The starting design was a 118-residue nanobody, modelled against a helical face of PasA, a protein from Gammaproteobacteria. All structures and binding effects described here were computed, and only experiments could confirm them.

Target sequence: MNPFLPAVNQKLYFCDLLLQQVDRNLTHVVGPAANLQLALCQSALFQLEVAYRLYLREVATTYRHRAAESISSVEGLIAAMESIDQSPSEAEELANLEADKGSWLANLLNARDRLLAVQPQEAANAASPIAVVQIEQGEDRDELSVDLLSGWLEAFRSLIERHREHMIEC

Starting nanobody sequence: QVQLQESGGGLVQPGGSLRLSCAASGFDFDDAKMSWVRQAPGEGREWVSSINPGGGNTYYADSVKGRFTIARDNVKNTLYLLMDSLKSDDTAVYYCARLDQDGLRRSWGQGTQVTVSS

The predicted pose of the binder on its target:
Amino acid sequence: MNPFLPAVNQKLYFCDLLLQQVDRNLTHVVGPAANLQLALCQSALFQLEVAYRLYLREVATTYRHRAAESISSVEGLIAAMESIDQSPSEAEELANLEADKGSWLANLLNARDRLLAVQPQEAANAASPIAVVQIEQGEDRDELSVDLLSGWLEAFRSLIERHREHMIEC
Amino acid sequence: QVQLQESGGGLVQPGGSLRLSCAASGFDFDDAKMSWVRQAPGEGREWVSSINPGGGNTYYADSVKGRFTIARDNVKNTLYLLMDSLKSDDTAVYYCARLDQDGLRRSWGQGTQVTVSS
Repeated sequence: MNPFLPAVNQKLYFCDLLLQQVDRNLTHVVGPAANLQLALCQSALFQLEVAYRLYLREVATTYRHRAAESISSVEGLIAAMESIDQSPSEAEELANLEADKGSWLANLLNARDRLLAVQPQEAANAASPIAVVQIEQGEDRDELSVDLLSGWLEAFRSLIERHREHMIEC
Repeated sequence: QVQLQESGGGLVQPGGSLRLSCAASGFDFDDAKMSWVRQAPGEGREWVSSINPGGGNTYYADSVKGRFTIARDNVKNTLYLLMDSLKSDDTAVYYCARLDQDGLRRSWGQGTQVTVSS
């Protein structure tokens, strides 16, 4: 029995529930309504990131690693699998996706990193001294949107479905 | 017993259009988020589009955005995918799926084949 499998599923489902609550008509309005939409999107990203960490542990547990709870990165997963003479194709695919800077996974993790970063806001940006985001980097694609998050959620769900079919039948 | 039955696939030329249907029964269709997923030969499943229970919010993969339209009829318990400007890359078996409360898309139809070829 793999305790991480149902935990991964739950976080994907929570991500979906949060995204269903986003009102696209309110994401471009200044004020509390837009802040709520942003909070829903950041919370959905948090659910995806947690699901990814849990999924690394699901893979390790599937291949019988006894200390999967210490795994928190794909590098940690690969090292843990090497310590028991394993090289799962699932772990290699995840490492390749993280290394491919255009992949959905790399973009998801970059968005997570941006949430954790603290930026000197107005003082560091003389070309954009405005307290609100009125700077037109031409519809900056770095913003979390429901469309980006939906794409990442579905790409992750599809990868997991394919991996699990292989891991069960092996 | 959840049942999903896709139809409306076929052979079409590039640039053509098709309308897929999925008849649903055995669950509360009105409360379910529904999706279209496709699988090309030799490839994994690829998410295409989703629609919220209320029908107001729709979601599309980048590869189909602007060409495909998802819709639902909660009176007839039917999910639709209107496909325009079809390309050879759209050739696949198309499945409709329900998002289950356990976070998986466990309920699938049998699929309907779409082939885009001259």

Residues are numbered sequentially along each chain, not by an antibody scheme. In the binder's CDR1 loop, Lys33 formed a salt bridge with target Asp16 and lay against Gln20. In CDR2, Asn52 also met target Gln20, Asn57 and the backbone of Thr58 hydrogen-bonded to target Val22 and Arg24 respectively, and Tyr59 rested on target Val146 and Ser150. Leu99, Gln101 and Leu104 of CDR3 lay along the target helix bearing Asn9, Tyr13 and Asp16. From the framework, Trp47 covered target Gly151 and Glu154, and Lys65 paired with target Asp147.

The first mutant changed arginine 105 to tyrosine in CDR3, where the arginine had no lasting contact with the target. Predicted affinity was far lower than for the starting design, and the binder could not be placed reliably. Direct contacts do not explain the loss, though the arginine may have supported the shape of the loop.

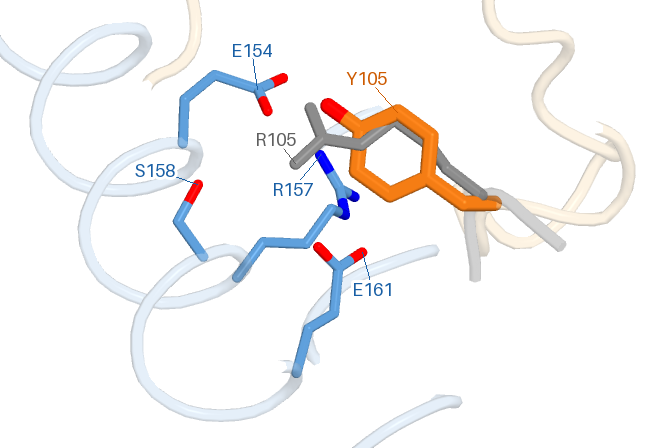
Arginine 105 to tyrosine, overlaid on the earlier pose, with the old side chain gray, the new one orange, and target Glu154, Arg157, Ser158 and Glu161 blue. In every panel, a dashed line is a polar contact in that particular model; only those that persist from model to model count as bonds in the text.

A swap of tyrosine 59 to phenylalanine removed the hydroxyl from the CDR2 ring that lay on target Val146 and Ser150. This lowered predicted affinity and left the binding position uncertain. Since the ring was retained, the hydroxyl probably mattered, perhaps because it suited the partly polar surface around Ser150.

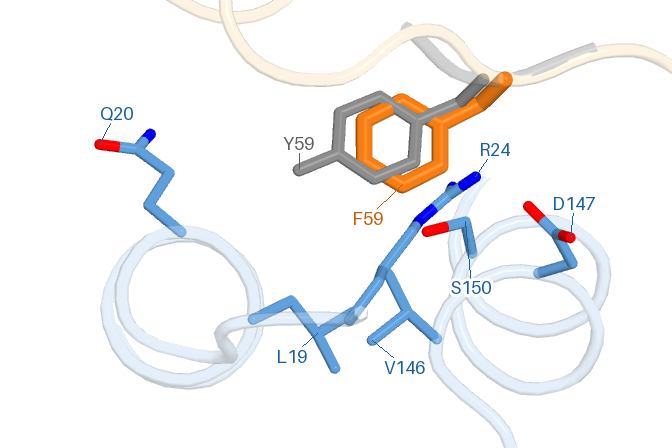
Tyrosine 59 to phenylalanine, near target Leu19, Val146 and Ser150.

The next mutant combined tyrosine 59 to phenylalanine with arginine 105 to tyrosine, altering both the ring over target Val146 and Ser150 and the arginine that lacked a regular partner. The pair had far lower predicted affinity than the starting design. No dependable pose emerged, and there was no sign that either swap compensated for the other.

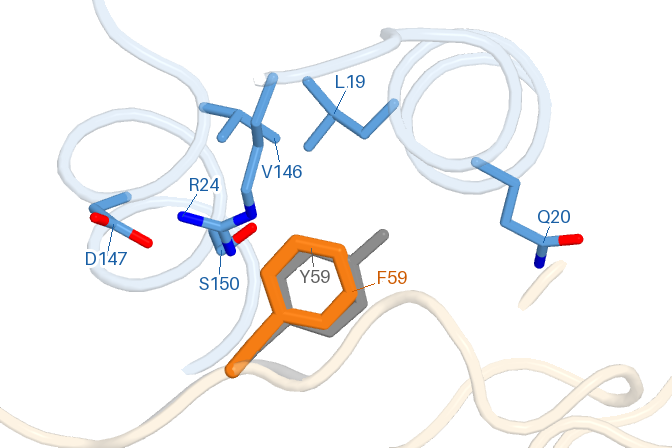
Tyrosine 59 to phenylalanine in the double mutant, overlaid on the earlier pose near target Val146 and Ser150.

In CDR3, aspartate 102 to valine was tried with glycine 103 to lysine. Both original residues grazed target Asn9, and the glycine also brushed Tyr13 and Arg157. Predicted affinity fell, so the starting design remained the best design so far. The new residues only skimmed Asn9. Among the shifts elsewhere, binder Asn57 lost its hydrogen bond to target Val22, and binder Lys33 came near the like-charged target Arg157. The swaps may have disturbed the fit while adding little, but their effects could not be separated.

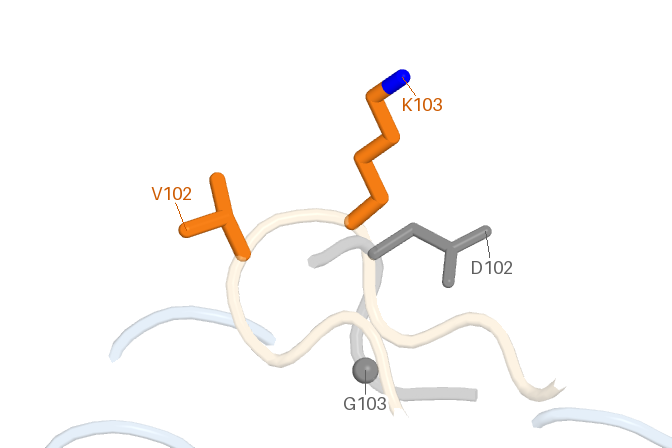
Aspartate 102 to valine and glycine 103 to lysine, with no target residue near enough to be drawn.

Another CDR3 mutant changed leucine 104 to glutamine, replacing a hydrophobic side chain that leaned on target Asn9. Predicted affinity was higher, and this became the best design so far. The glutamine lay against target Pro6 and Asn9, hydrogen-bonding to Asn9 and to the backbone of Pro6, although binder Leu99 lost contact with target Asp16. An amide can donate and accept hydrogen bonds where a leucine side chain cannot, which probably suited this polar patch.

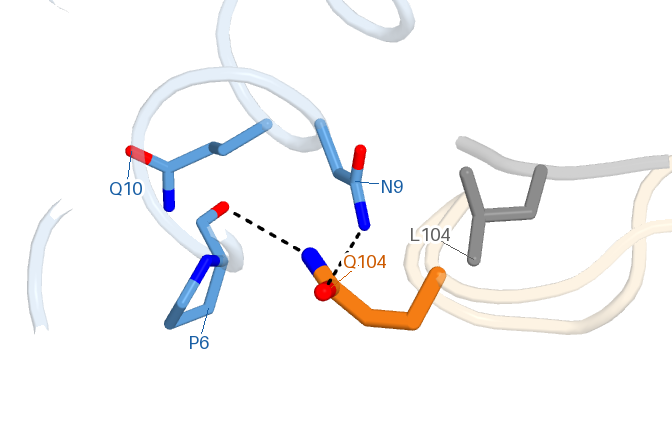
Leucine 104 to glutamine, with the old binder overlaid on the new pose beside target Pro6, Asn9 and Gln10.

With Gln104 in place, asparagine 57 to serine shortened the CDR2 residue that hydrogen-bonded to the backbone of target Val22. The result was lower predicted affinity. The serine kept no consistent contact with the target, and in this setting it was probably too short to preserve the bond.

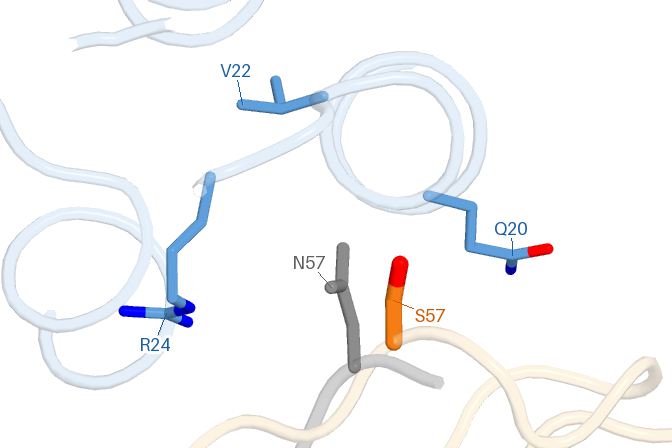
Asparagine 57 to serine, beside target Gln20, Val22 and Arg24.

Asparagine 57 to serine was then paired with glycine 103 to threonine, again in the Gln104 design. The asparagine had bonded to target Val22, while the glycine lightly touched target Asn9 and Tyr13. Together the swaps gave higher predicted affinity, and both were carried forward. Ser57 only brushed Val22, but the backbone of Thr103 hydrogen-bonded to Asn9, and binder Gln101 and Gln104 gained contact with target Tyr13 and Leu12 respectively. Some interactions with target Gln20 and Ser158 were lost, and binder Lys33 approached the positive target Arg157. Because the serine alone had been unfavorable, the threonine apparently made the difference, perhaps by restraining a flexible loop, though it was never tested without Ser57.

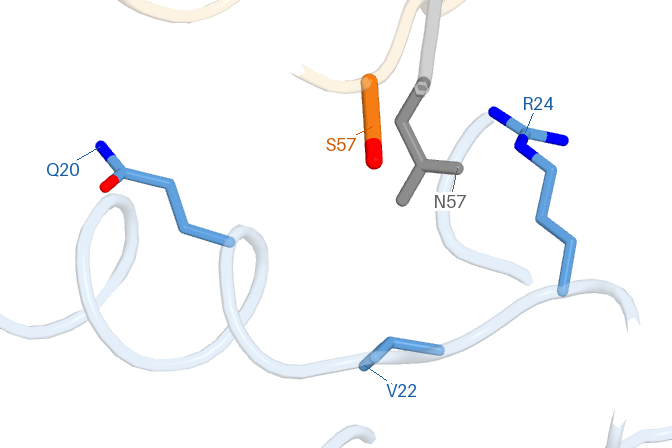
Asparagine 57 to serine in the double mutant, with target Gln20, Val22 and Arg24.

Aspartate 102 to isoleucine replaced a charged CDR3 residue, only marginally in contact with target Asn9, with a hydrophobic one. Predicted affinity was essentially unchanged, and the aspartate stayed. The isoleucine did settle against target Tyr13, a reasonable partner for a nonpolar side chain, but the added contact brought no evident benefit.

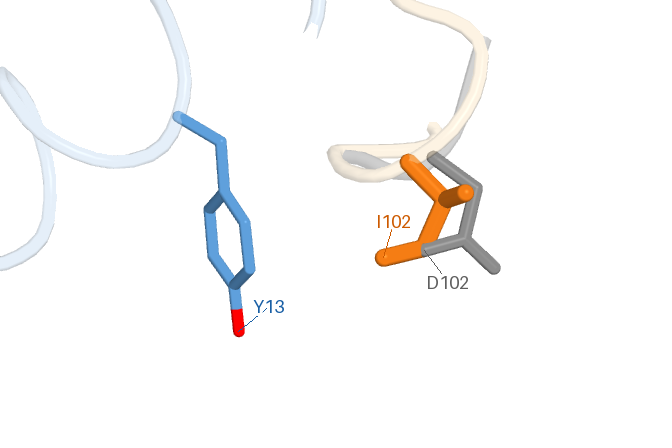
Aspartate 102 to isoleucine, next to target Tyr13.

In CDR2, asparagine 52 to serine trimmed a side chain that rested against target Gln20. This mutant had higher predicted affinity and became the best design so far. Ser52 kept the contact with Gln20, while binder Ser57 gained a hydrogen bond to the backbone of that residue and binder Tyr59 reached target Leu19. The smaller side chain probably let the loop sit closer, so that the benefit came through its neighbors.

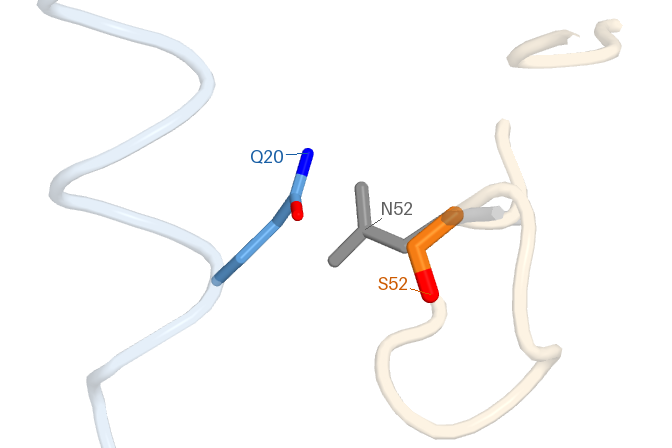
Asparagine 52 to serine, next to target Gln20.

Glutamine 101 to tyrosine put an aromatic ring in place of a CDR3 residue that lay on target Tyr13 and hydrogen-bonded to Asp16. The swap made little difference to predicted affinity and was not kept. The tyrosine contacted both Tyr13 and Asp16 and hydrogen-bonded to target Gln20 instead, which suggests an exchange of interactions of similar worth.

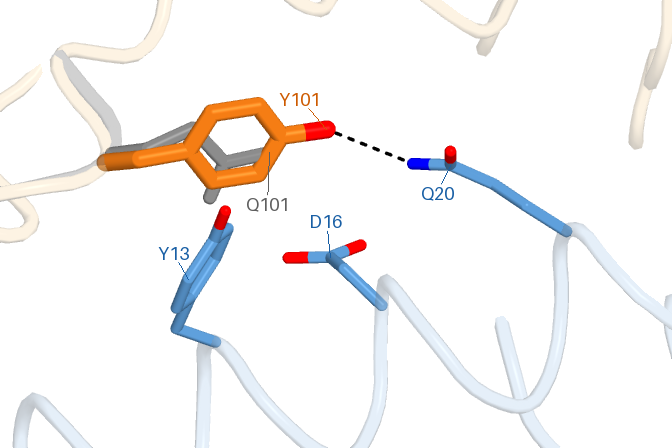
Glutamine 101 to tyrosine, among target Tyr13, Asp16 and Gln20.

Threonine 103 to serine removed a methyl group from a binder residue that by now only grazed target Asn9 and Arg164. Predicted affinity held about level, and the threonine was retained. The backbones of binder Ser103 and Asp102 both formed hydrogen bonds to Asn9. The methyl group therefore seemed dispensable in a stretch of loop that engaged the target mostly through its main chain.

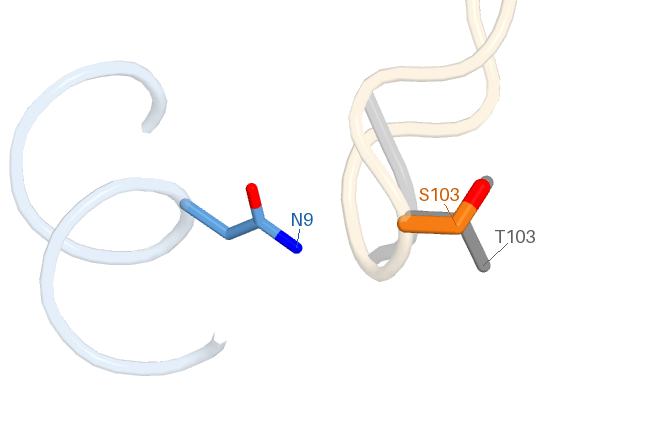
Threonine 103 to serine, beside target Asn9.

A CDR2 mutant joined serine 50 to tyrosine with tyrosine 59 to phenylalanine. Ser50 had scarcely reached target Glu154, whereas Tyr59 sat on target Leu19, Val146 and Ser150. Predicted affinity dropped far below that of the best design so far, and the complex could not be modelled with confidence. A bulky ring at position 50 may have crowded the interface, but the phenylalanine had been unfavorable earlier, so the loss could not be assigned to Tyr50 alone.

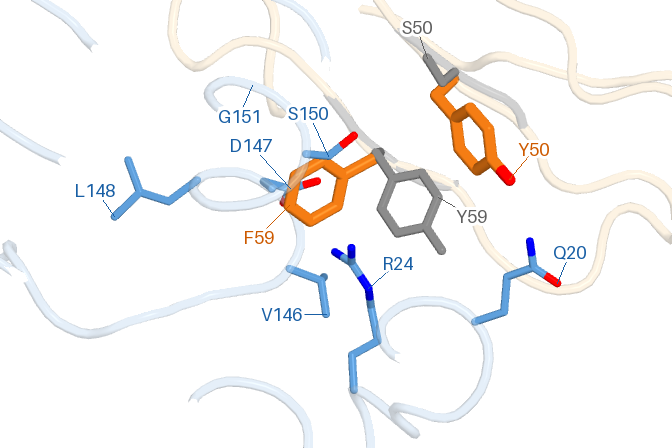
Serine 50 to tyrosine and tyrosine 59 to phenylalanine, overlaid on the earlier pose near target Val146, Ser150 and Gly151.

Tyrosine 59 to histidine offered a smaller, more polar ring in place of the one covering target Leu19, Val146 and Ser150. Predicted affinity came out lower. The histidine stayed against Val146 and Ser150 and even hydrogen-bonded to the latter, but it no longer met Leu19. The new bond apparently did not make up for the reduced hydrophobic contact.

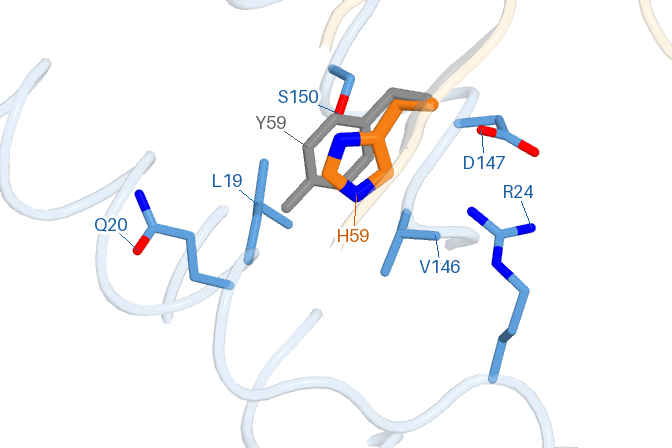
Tyrosine 59 to histidine, with target Leu19, Val146 and Ser150.

Glutamine 104 to leucine restored the original CDR3 residue. In the best design so far, the glutamine lay against target Asn9 and Leu12 and hydrogen-bonded to Arg157. The reversal made predicted affinity far lower. Leucine kept only the contact with Asn9, and a new backbone hydrogen bond from binder Asp102 to Asn9 did not compensate. Glutamine was thus favored in both settings despite a change of partners, probably for its reach and its polar tip.

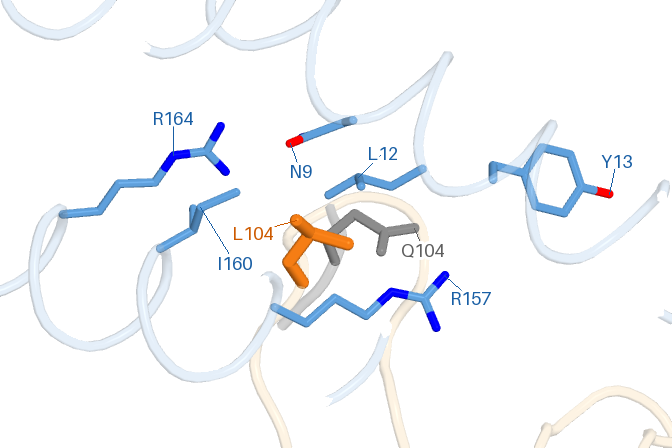
Glutamine 104 to leucine, among target Asn9, Leu12, Tyr13 and Arg157.

Tyrosine 59 to lysine was next combined with arginine 106 to asparagine. The tyrosine covered target Leu19, Val146 and Ser150. Arg106, in CDR3, formed salt bridges with target Glu154 and Glu161, hydrogen-bonded to Ser158, and also bonded to Glu161 through its backbone. Much lower predicted affinity followed, with no trustworthy placement of the binder. Asparagine lacks the charge and length to span those glutamates, and lysine lacks a flat ring, so either swap or both could have been responsible.

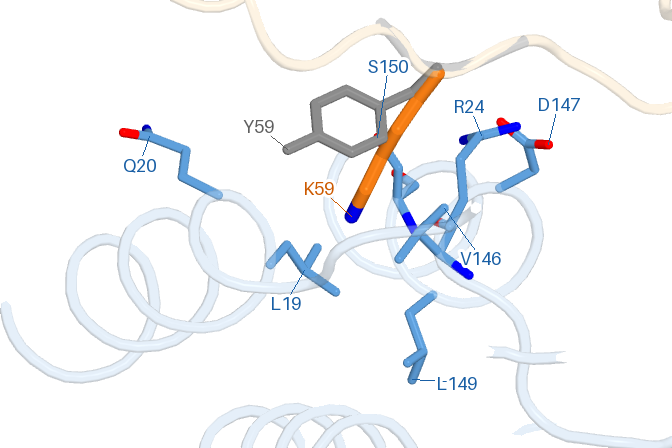
Tyrosine 59 to lysine in the double mutant, overlaid on the earlier pose near target Leu19, Val146 and Ser150.

Leucine 99 to lysine introduced a charge at a CDR3 position that rested against target Arg157. For this mutant predicted affinity was far lower, and its pose was too uncertain to assign contacts. A likely reason is that leucine could lie along the nonpolar part of the arginine, whereas lysine would bring another positive charge to a spot already close to binder Lys33.

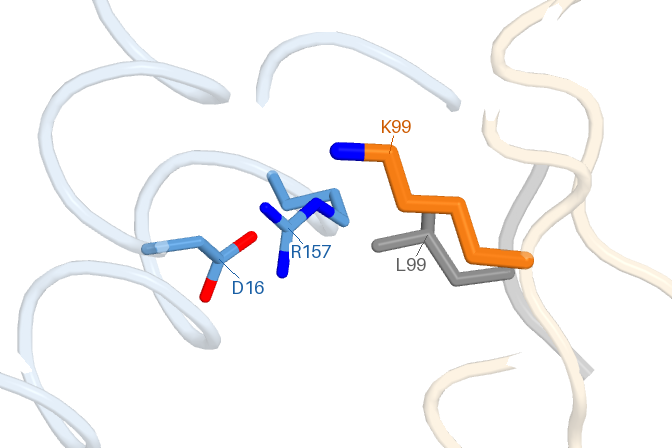
Leucine 99 to lysine, overlaid on the earlier pose beside target Asp16 and Arg157.

Tyrosine 59 to glutamine exchanged the ring on target Leu19, Val146 and Ser150 for a flexible amide side chain. It lowered predicted affinity. Like histidine, glutamine held Val146 and Ser150 but missed Leu19. Binder Ser57 still touched target Gln20 but lost its hydrogen bond there, while binder Gln101 gained one to target Arg157. The full tyrosine side chain seemed to help keep CDR2 seated.

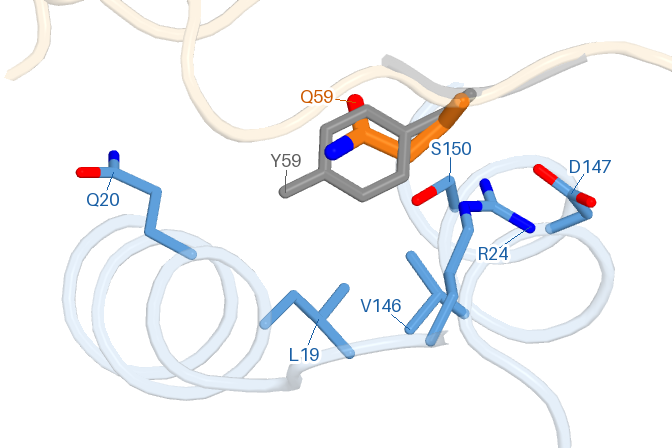
Tyrosine 59 to glutamine, with target Leu19, Gln20, Val146 and Ser150.

Threonine 58 to arginine placed a long, positive side chain on the CDR2 residue whose backbone hydrogen-bonded to target Arg24. There was no appreciable change in predicted affinity, and the threonine stayed. Arginine made the same main-chain bond, which probably explains why so different a side chain was tolerated.

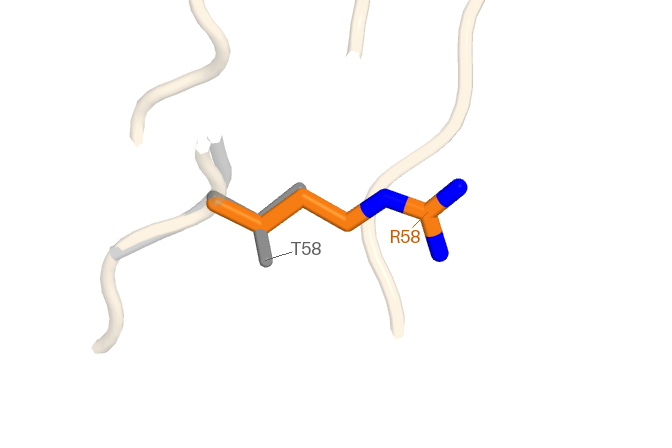
Threonine 58 to arginine, with no target residue close enough to be drawn.

The best design overall carried asparagine 52 to serine, asparagine 57 to serine, glycine 103 to threonine and leucine 104 to glutamine. Its predicted affinity was far higher than that of the starting design, and its interface was modelled with confidence.

Final nanobody sequence: QVQLQESGGGLVQPGGSLRLSCAASGFDFDDAKMSWVRQAPGEGREWVSSISPGGGSTYYADSVKGRFTIARDNVKNTLYLLMDSLKSDDTAVYYCARLDQDTQRRSWGQGTQVTVSS

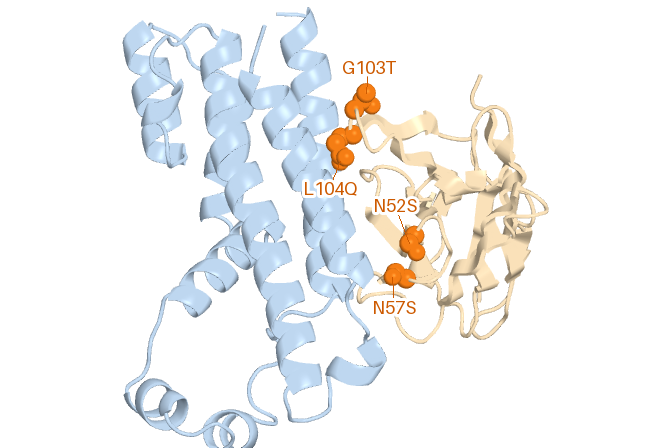
The whole final complex, with the target pale blue, the binder pale orange and the side chains that differ from the start as orange spheres.

Taken together, the predictions favored a binder that met this largely polar face with hydrogen bonds and complementary charges, supported by well-placed nonpolar contacts. The clearest preferences were for glutamine at binder position 104, reaching target Asn9, Leu12 and Arg157, and for tyrosine at 59, over target Leu19, Val146 and Ser150, where phenylalanine, histidine and glutamine all fell short. Leucine at 99 was much preferred to lysine beside target Arg157. A small serine at 52 was favored next to target Gln20, while serine at 57 was favorable only with glycine 103 also replaced, a position where threonine and serine later served about equally.

In the final model, binder Lys33 paired with target Asp16 and Glu154, binder Lys65 with target Asp147, and binder Arg106 with target Glu154 and Glu161, while binder Trp47 covered the helix around target Gly151. None of these was swapped on its own, so their value was inferred mainly from their contacts. Binder positions 58, 101 and 102 accepted the swaps tried without gain. The predictions argued against a positive charge at 99, leucine at 104, the loss of Tyr59, and tyrosine in place of Arg105, a residue that appeared to matter even without a lasting contact of its own.